Minibinder replacements against a Streptomyces subtilase-type protease inhibitor

Target sequence: MPTPSRVLSAAVMAAGILATTHPADAATTRVSEVHAPTALVLSVGSGEHAATATVRRAVTLTCGPKPTGTHPAPRAACAELSAVEGRFAALVDESPGVQCTMEWDPVVVSVSGVREGRHVAWSATFDNPCWKNATLADSVLLTF

Starting minibinder, 63 residues: DEILDELKERAKERFGDDFEEIEKTAKNPPDLFVKMVEFAIEKYGGDPDAIIEFIELFEEVQA

Predicted structure:
Amino acid sequence: MPTPSRVLSAAVMAAGILATTHPADAATTRVSEVHAPTALVLSVGSGEHAATATVRRAVTLTCGPKPTGTHPAPRAACAELSAVEGRFAALVDESPGVQCTMEWDPVVVSVSGVREGRHVAWSATFDNPCWKNATLADSVLLTF
Amino acid sequence: DEILDELKERAKERFGDDFEEIEKTAKNPPDLFVKMVEFAIEKYGGDPDAIIEFIELFEEVQA
């Protein structure tokens, strides 16, 4: 059962007869490609600032069409990312109940890439590895 | 060292001479890859296809 009739309706205006895409076609395309691409690089480094830190580990995470990448738990990481709608700060527990030293051994965690077709750039610096681990303990995405 | 060289070759294929300054600052393969992604974002305004291509390149090199 073909449904070319919808093309005719949109075509009255955007009938750009040469237009192979109409507003309705865009909506149809939207249904077919409803999720824009999400592909991230996540890194942890030694240093105070993302721009100057020595990267110790970097993983990739791609969330469509299916979770994949070098992240140790791609499926859970993608689910978490979706649940917070890309708000990485929501994954930071500002008051962890763990006791860490006051040692200055800074660690920076960074996220760069694209989420749902939009640029992502986020980083957070922690006083030392203990605080990084405690602060991010509840996040599958940011623990790798 | 071979992984780092492979990344540099692929970066030159895609970015040409613009990448040369960033390549000189890379400390290891993860560092180079992060810099490649950041460079792509700056040069292409966050073009999703370009960024995804570099992420897939990193996966290939690490495999």

The site lay mainly on the target's strands, around A39–V41, V55–T60 and S112–H119, with neighboring loop residues such as P37. The starting binder met it with helices 3 and 4 and the loop before helix 3. All structures and binding effects described here were computed, and none has been tested experimentally. Replacements always refer to the binder.

The first candidate was I3→K + I41→L + G46→P. Binding was predicted to rise, and it became the current lead. In helix 3, L41 kept isoleucine's contacts with target G113 and H119 and added S112. The loop glycine had only grazed target V114, whereas P46 lay against V114, G117 and R118. Proline offers a nonpolar ring and stiffens a loop, which may have helped, but no replacement was tested alone. Position 3, in helix 1, stayed clear of the target.

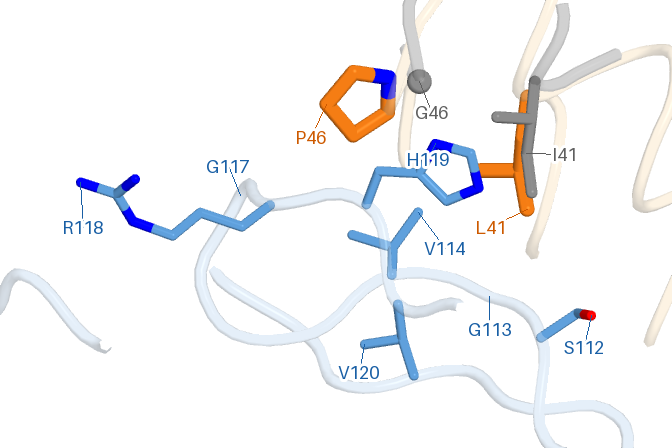
I41→L and G46→P beside target S112–V114 and G117–V120, with old side chains gray, new ones orange and target residues blue. In every panel, a dashed line is a polar contact in that particular model; a bond that most other predictions lack is treated as absent in the text.

With P48→A in helix 4, the predicted affinity was about the same as the current lead's, and the lead stayed. Proline had rested against target P37, while alanine made no lasting contact. That small contact apparently contributed little in this design.

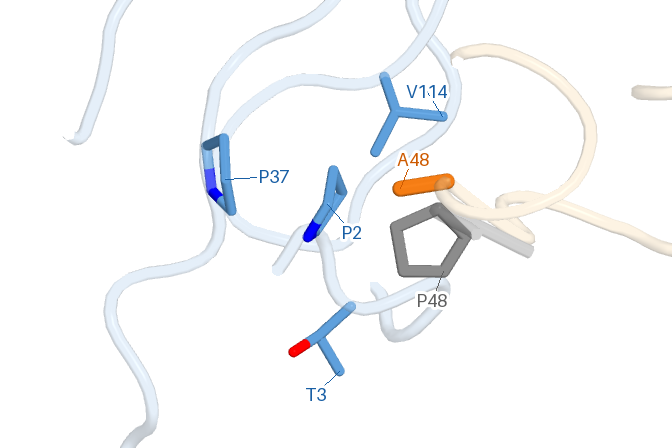
P48→A with target P37 and V114.

Relative to the current lead, F58→Y strongly favored complex formation in the models, and it was carried forward. F58, in helix 4, had touched target A58 and T60, yet Y58 had no consistent target contact. Elsewhere, binder D31 gained a hydrogen bond to the backbone of target V55, binder V34 met that same valine, and binder I51 replaced I55 against target A39. Binder K27 lost a backbone hydrogen bond to target T52. The added hydroxyl may have acted indirectly, by changing how the helices settled.

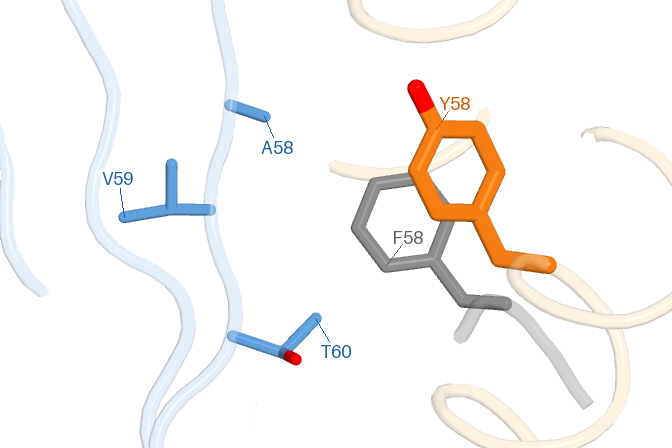
F58→Y with target A58, V59 and T60.

Given P48→A + I51→V, both in helix 4, predicted binding dropped sharply. A48 only skimmed target P37 and V114, where proline had sat firmly, and the shorter V51 contacted target V114 instead of A39. Binder D31 also lost its hydrogen bond. The earlier tolerance of P48→A pointed toward I51→V as the cause, though that test had preceded F58→Y.

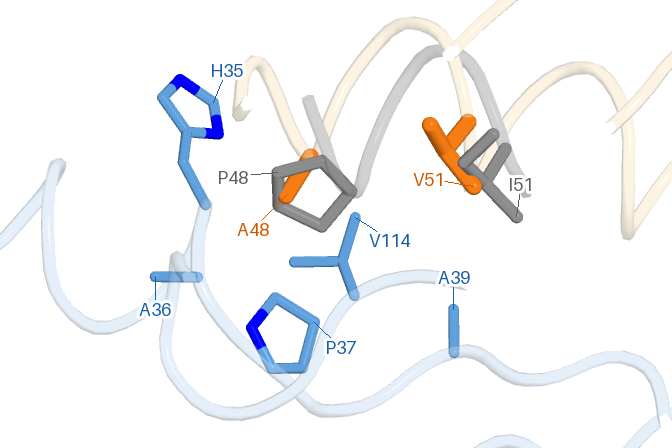
P48→A and I51→V with target P37, A39 and V114.

The D47→Y variant's predicted affinity was far lower than the current lead's. Both side chains at this loop position made only marginal contact with target V114, so the contacts did not explain the loss. Aspartate just before a helix often stabilizes its first turn, a role tyrosine may have failed to fill.

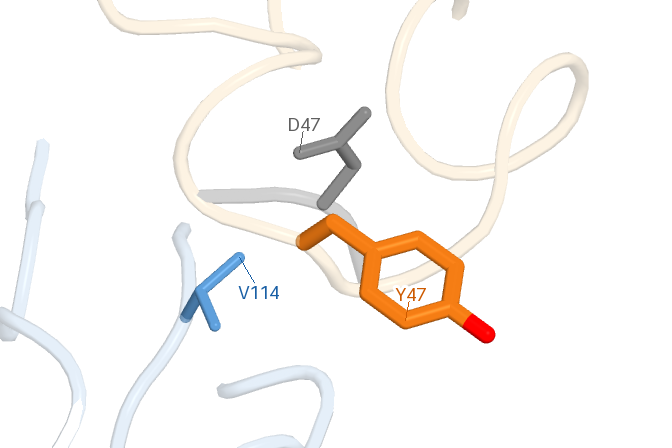
D47→Y with target V114.

Relative to the current lead, E42→L + I52→T + I55→Q strongly disfavored binding in the models, which could not place the binder reliably. In helix 4, I52 had covered target P37, A39 and T62, and I55 had lain against target T60. E42, in helix 3, had been at the fringe of target H119. Making both isoleucines polar plausibly weakened the helix's nonpolar face, although the three effects could not be separated.

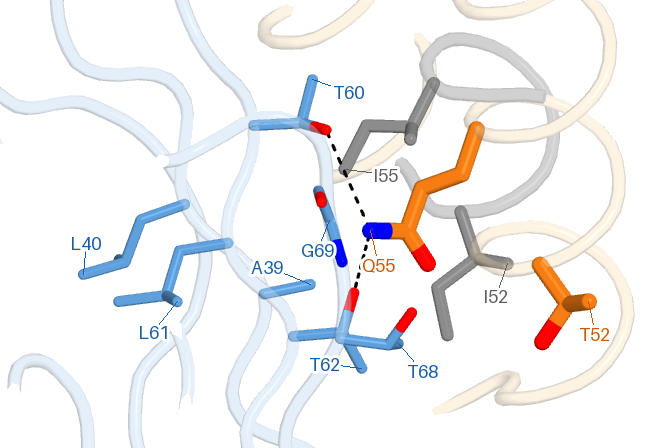
I55→Q and I52→T with target A39, L40, T60 and T62.

With E59→S, binding was predicted to fall steeply. The glutamate in helix 4 had formed a hydrogen bond with target T60 and leaned against T70, while serine scarcely reached either. Serine can also form hydrogen bonds, so the loss suggested that reach mattered as well as polarity.

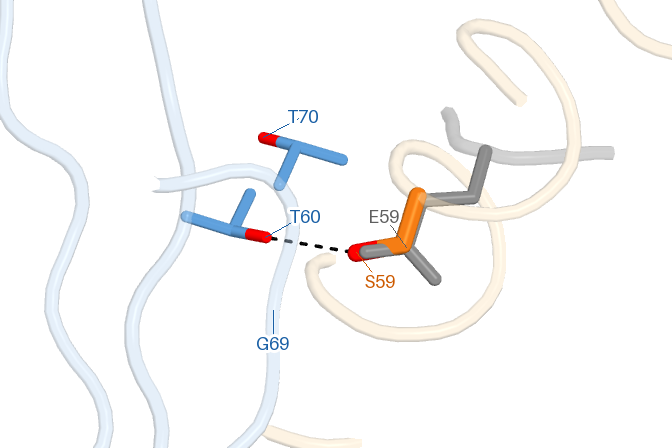
E59→S with target T60, G69 and T70.

For P30→R, the computed affinity was much lower than the current lead's, and no dependable binding arrangement emerged. P30, in helix 3, had sat against target R57. An arginine there would bring like charges together and remove a backbone constraint, and either could have been responsible.

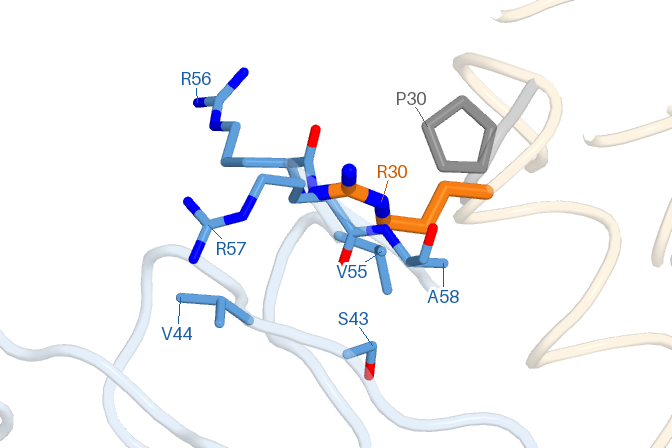
P30→R near target V55, R56 and R57, with the variant overlaid on the earlier design's pose.

Relative to the current lead, L41→R + E59→A was predicted to disfavor the complex heavily, and the binder shifted on the target. R41 retained target H119 but lost leucine's contacts with S112 and G113. A59 touched target T60 without a hydrogen bond. Binder P46 left target V114, G117 and R118, and a new hydrogen bond from the backbone of binder G45 to target H119 evidently did not compensate.

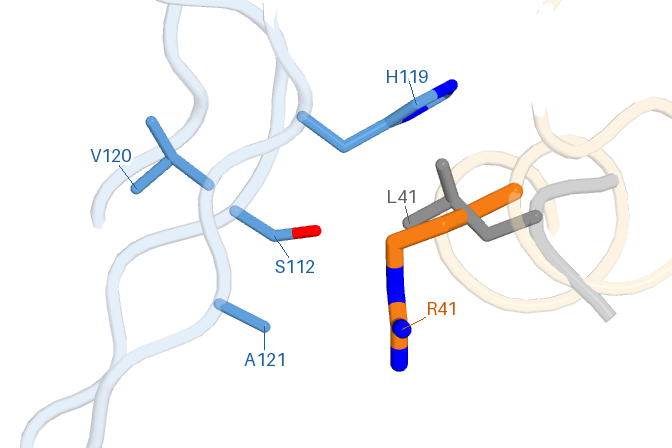
L41→R near target S112, H119 and V120, with the old binder overlaid on the new pose.

Given D31→F + P46→Q, predicted binding dropped greatly, and the binder's position became uncertain. D31, in helix 3, had bonded to the backbone of target V55, which a phenylalanine side chain cannot do. P46 had nestled against target V114 and G117–H119, and glutamine is more flexible and polar. Either replacement, or both, could have caused the decline.

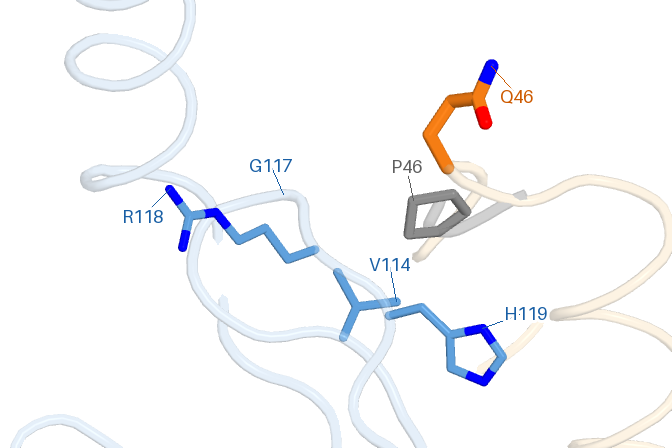
P46→Q near target V114, G117, R118 and H119, with the variant overlaid on the earlier design's pose.

With E59→A alone, the modeled affinity was far below the current lead's. Like serine, alanine lost the hydrogen bond to target T60 and only brushed T60 and T70. Binder D31 lost its hydrogen bond and P46 part of its contact, although K27 gained a bond to target T54. This reinforced the case for glutamate, and meant that the earlier paired loss could not be pinned on L41→R.

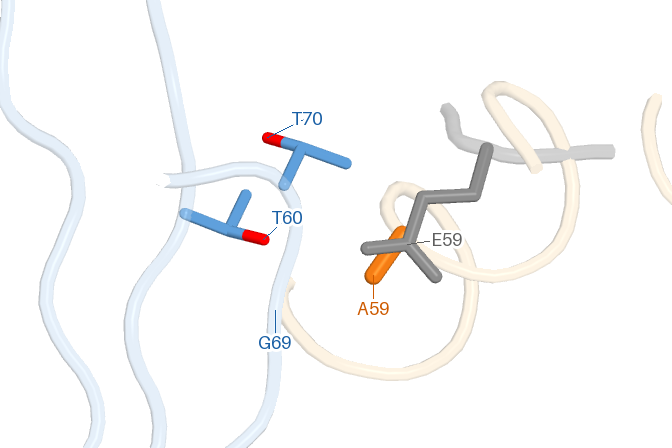
E59→A with target T60, G69 and T70.

Relative to the current lead, D31→W + E42→N + E59→M strongly disfavored predicted complex formation, leaving no trustworthy placement. The replacements removed the carboxylates that had bonded to target V55 and T60, and altered a residue at the edge of target H119. Methionine has length but is a poor hydrogen-bond partner, so the result was consistent with a need for polarity at 59, without isolating it.

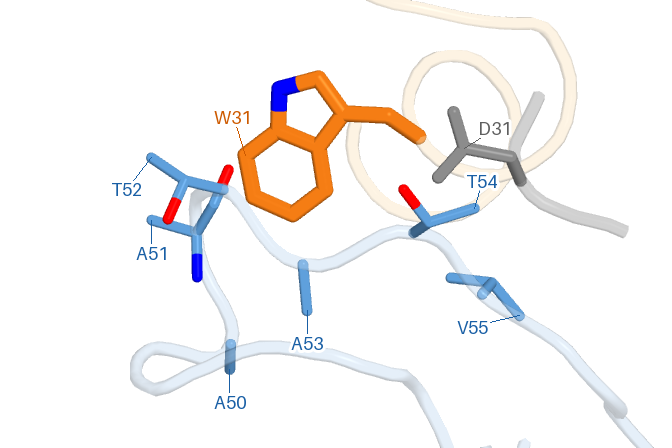
D31→W with target A53, T54 and V55.

Given K27→T, binding was predicted to drop, though less severely. The lysine, in the loop before helix 3, had lain against target T54, while threonine kept no regular contact. The short, branched side chain probably could not span the gap.

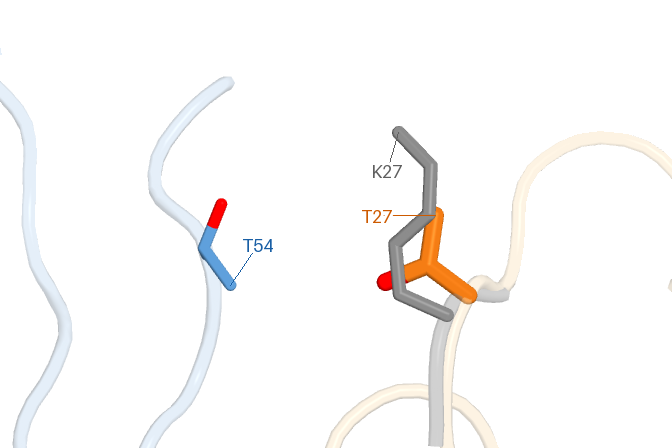
K27→T with target T54.

The P46→A + I52→K + E59→D variant had a much lower predicted affinity than the current lead, with no well-defined complex. It removed the proline ring from target V114 and G117–H119, put a charge where isoleucine had met target P37, A39 and T62, and shortened the acid that reached target T60. Each was a plausible cost, but their shares were unknown.

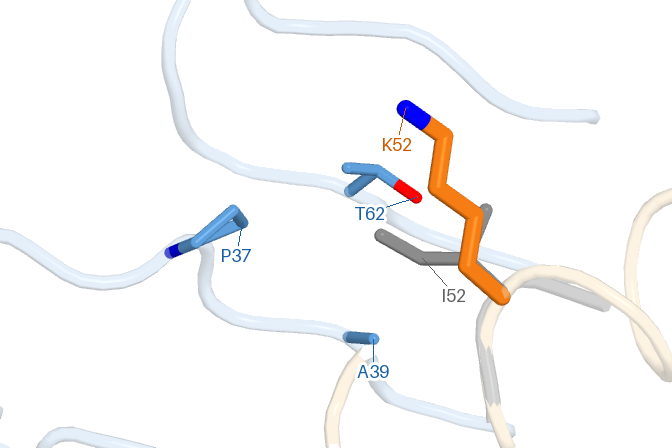
I52→K near target P37, A39 and T62, with the variant overlaid on the earlier design's pose.

Relative to the current lead, E38→I + P48→Y favored complex formation in the models, and this candidate became the lead. Proline had touched target P37 and V114, whereas Y48 spread across P37, T38, A39 and T62. In helix 3, I38 gave up glutamate's hydrogen bond to target S112 and hardly met that residue, while binder V34 gained target S43. The broad aromatic contact was an attractive explanation, but neither replacement was tried separately.

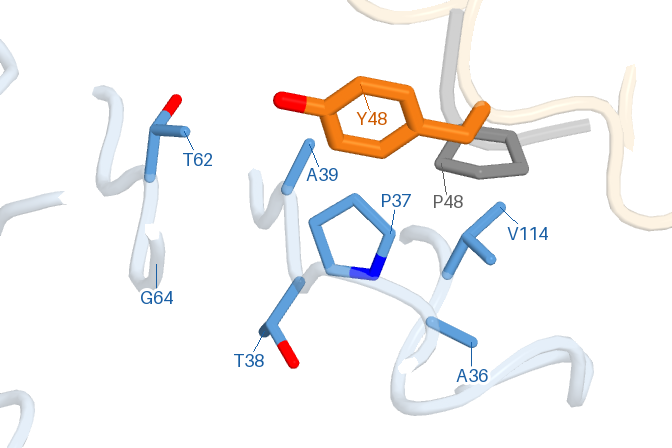
P48→Y with target P37, T38, A39, T62 and V114.

With E42→D, predicted binding fell sharply. Both acids were only peripheral to target H119, so direct contacts gave no explanation. Elsewhere, binder V34 lost target S43, binder Y48 lost target T62, and binder I55 replaced I51 against target A39. Aspartate suits helices less well than glutamate and may have unsettled helix 3.

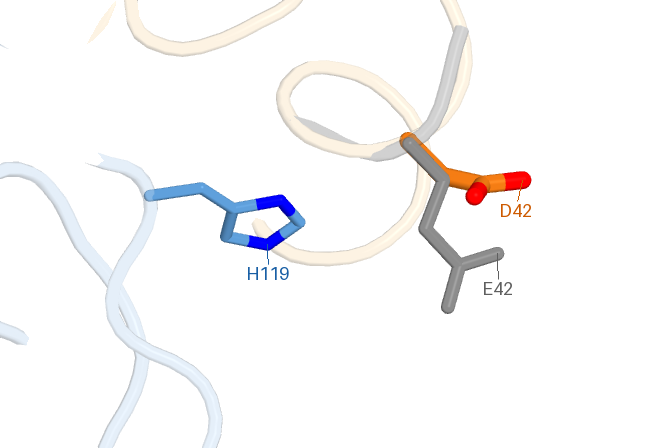
E42→D with target H119.

The I52→M variant's computed affinity was lower than the current lead's. In that lead, I52 only lightly touched target A39 and T62, and methionine made firmer contact with A39. However, binder D31 lost target T54, binder V34 lost target S43, and binder K35 lost a hydrogen bond to the backbone of target A53. A closer local fit in helix 4 may have come at the expense of helix 3.

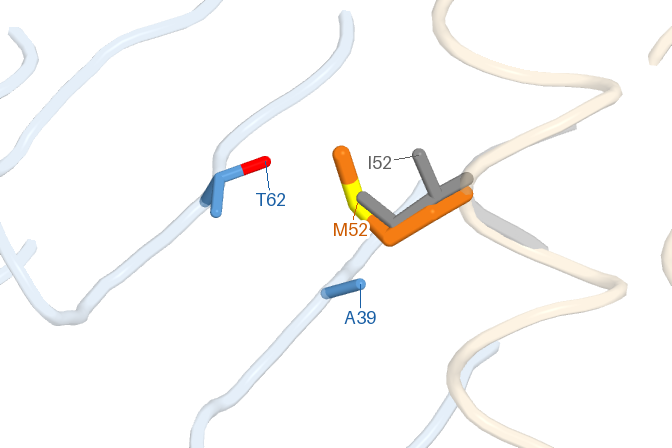
I52→M with target A39 and T62.

Relative to the current lead, V34→W was predicted to disfavor the complex strongly. Valine, in helix 3, had fitted against target S43 and V55. Tryptophan kept these and extended to target V41, L42 and S110–S112, but binder K35 lost its hydrogen bond, binder Y48 lost target T62, and binder I51 lost target A39. Despite its wider footprint, the large ring probably wedged the binder out of its preferred seating.

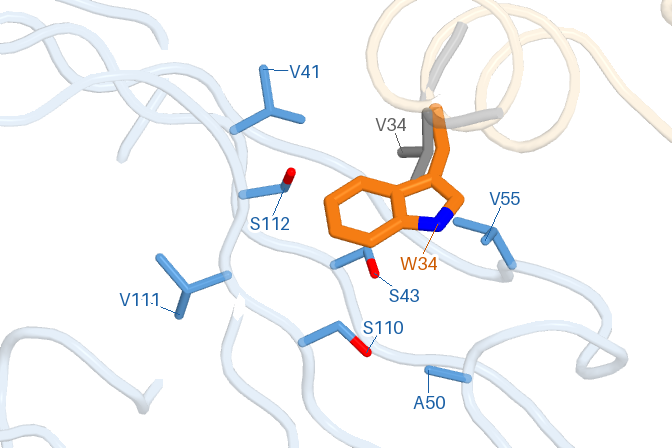
V34→W with target V41, S43, V55 and S110–S112.

Given I38→E + P46→S, predicted binding dropped steeply. The restored E38 stayed marginal to target S112, without its former hydrogen bond. S46 lost proline's hold on target V114 and G117–H119, while binder D31 lost target T54 and its bond to V55, and binder V34 lost target S43. Since earlier leads had carried E38, the missing proline was the likelier cause, though it was not isolated.

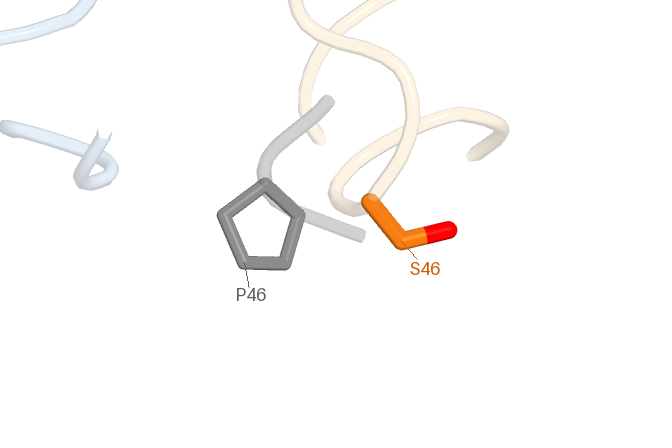
P46→S with the old binder overlaid on the new pose and no target residue near enough to be drawn.

The best design overall carried I3→K + E38→I + I41→L + G46→P + P48→Y + F58→Y. It was predicted to bind far better than the starting design, and its interface was modeled with confidence.

Final sequence: DEKLDELKERAKERFGDDFEEIEKTAKNPPDLFVKMVIFALEKYGPDYDAIIEFIELYEEVQA

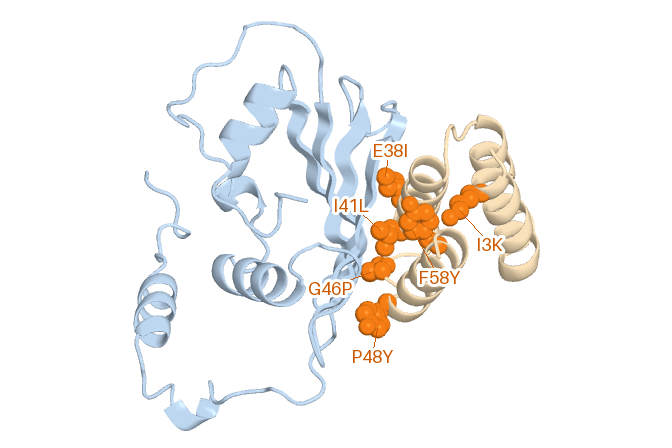
The final complex, with the target pale blue, the binder pale orange and side chains that differ from the start as orange spheres.

The predictions favored a largely nonpolar binder face with a few well-placed hydrogen bonds. The clearest polar requirement was binder E59, long enough to bond to target T60. Binder N28, D31 and K35 bonded to the target backbone at V55 and A53, and the long K27 reached target T54. The models preferred compact V34 against target S43 and V55, and branched isoleucine at binder 52. Binder F33, V37, I51 and I55 covered target A39, V41 and T60. Binder L41 and P46 against the target's S112–H119 region, and aromatic Y48 across target P37–A39 and T62, belonged to favored combinations, with their individual contributions unproven.

The predictions also favored binder Y58, D47 and E42 despite their minimal target contact. They argued against a short side chain at 59 or 27, tryptophan at 34, arginine at 30 near target R57 and, on evidence from combinations only, losing P46 or D31 or making 52 and 55 polar. Added contact at one position was a poor guide when contacts elsewhere were lost.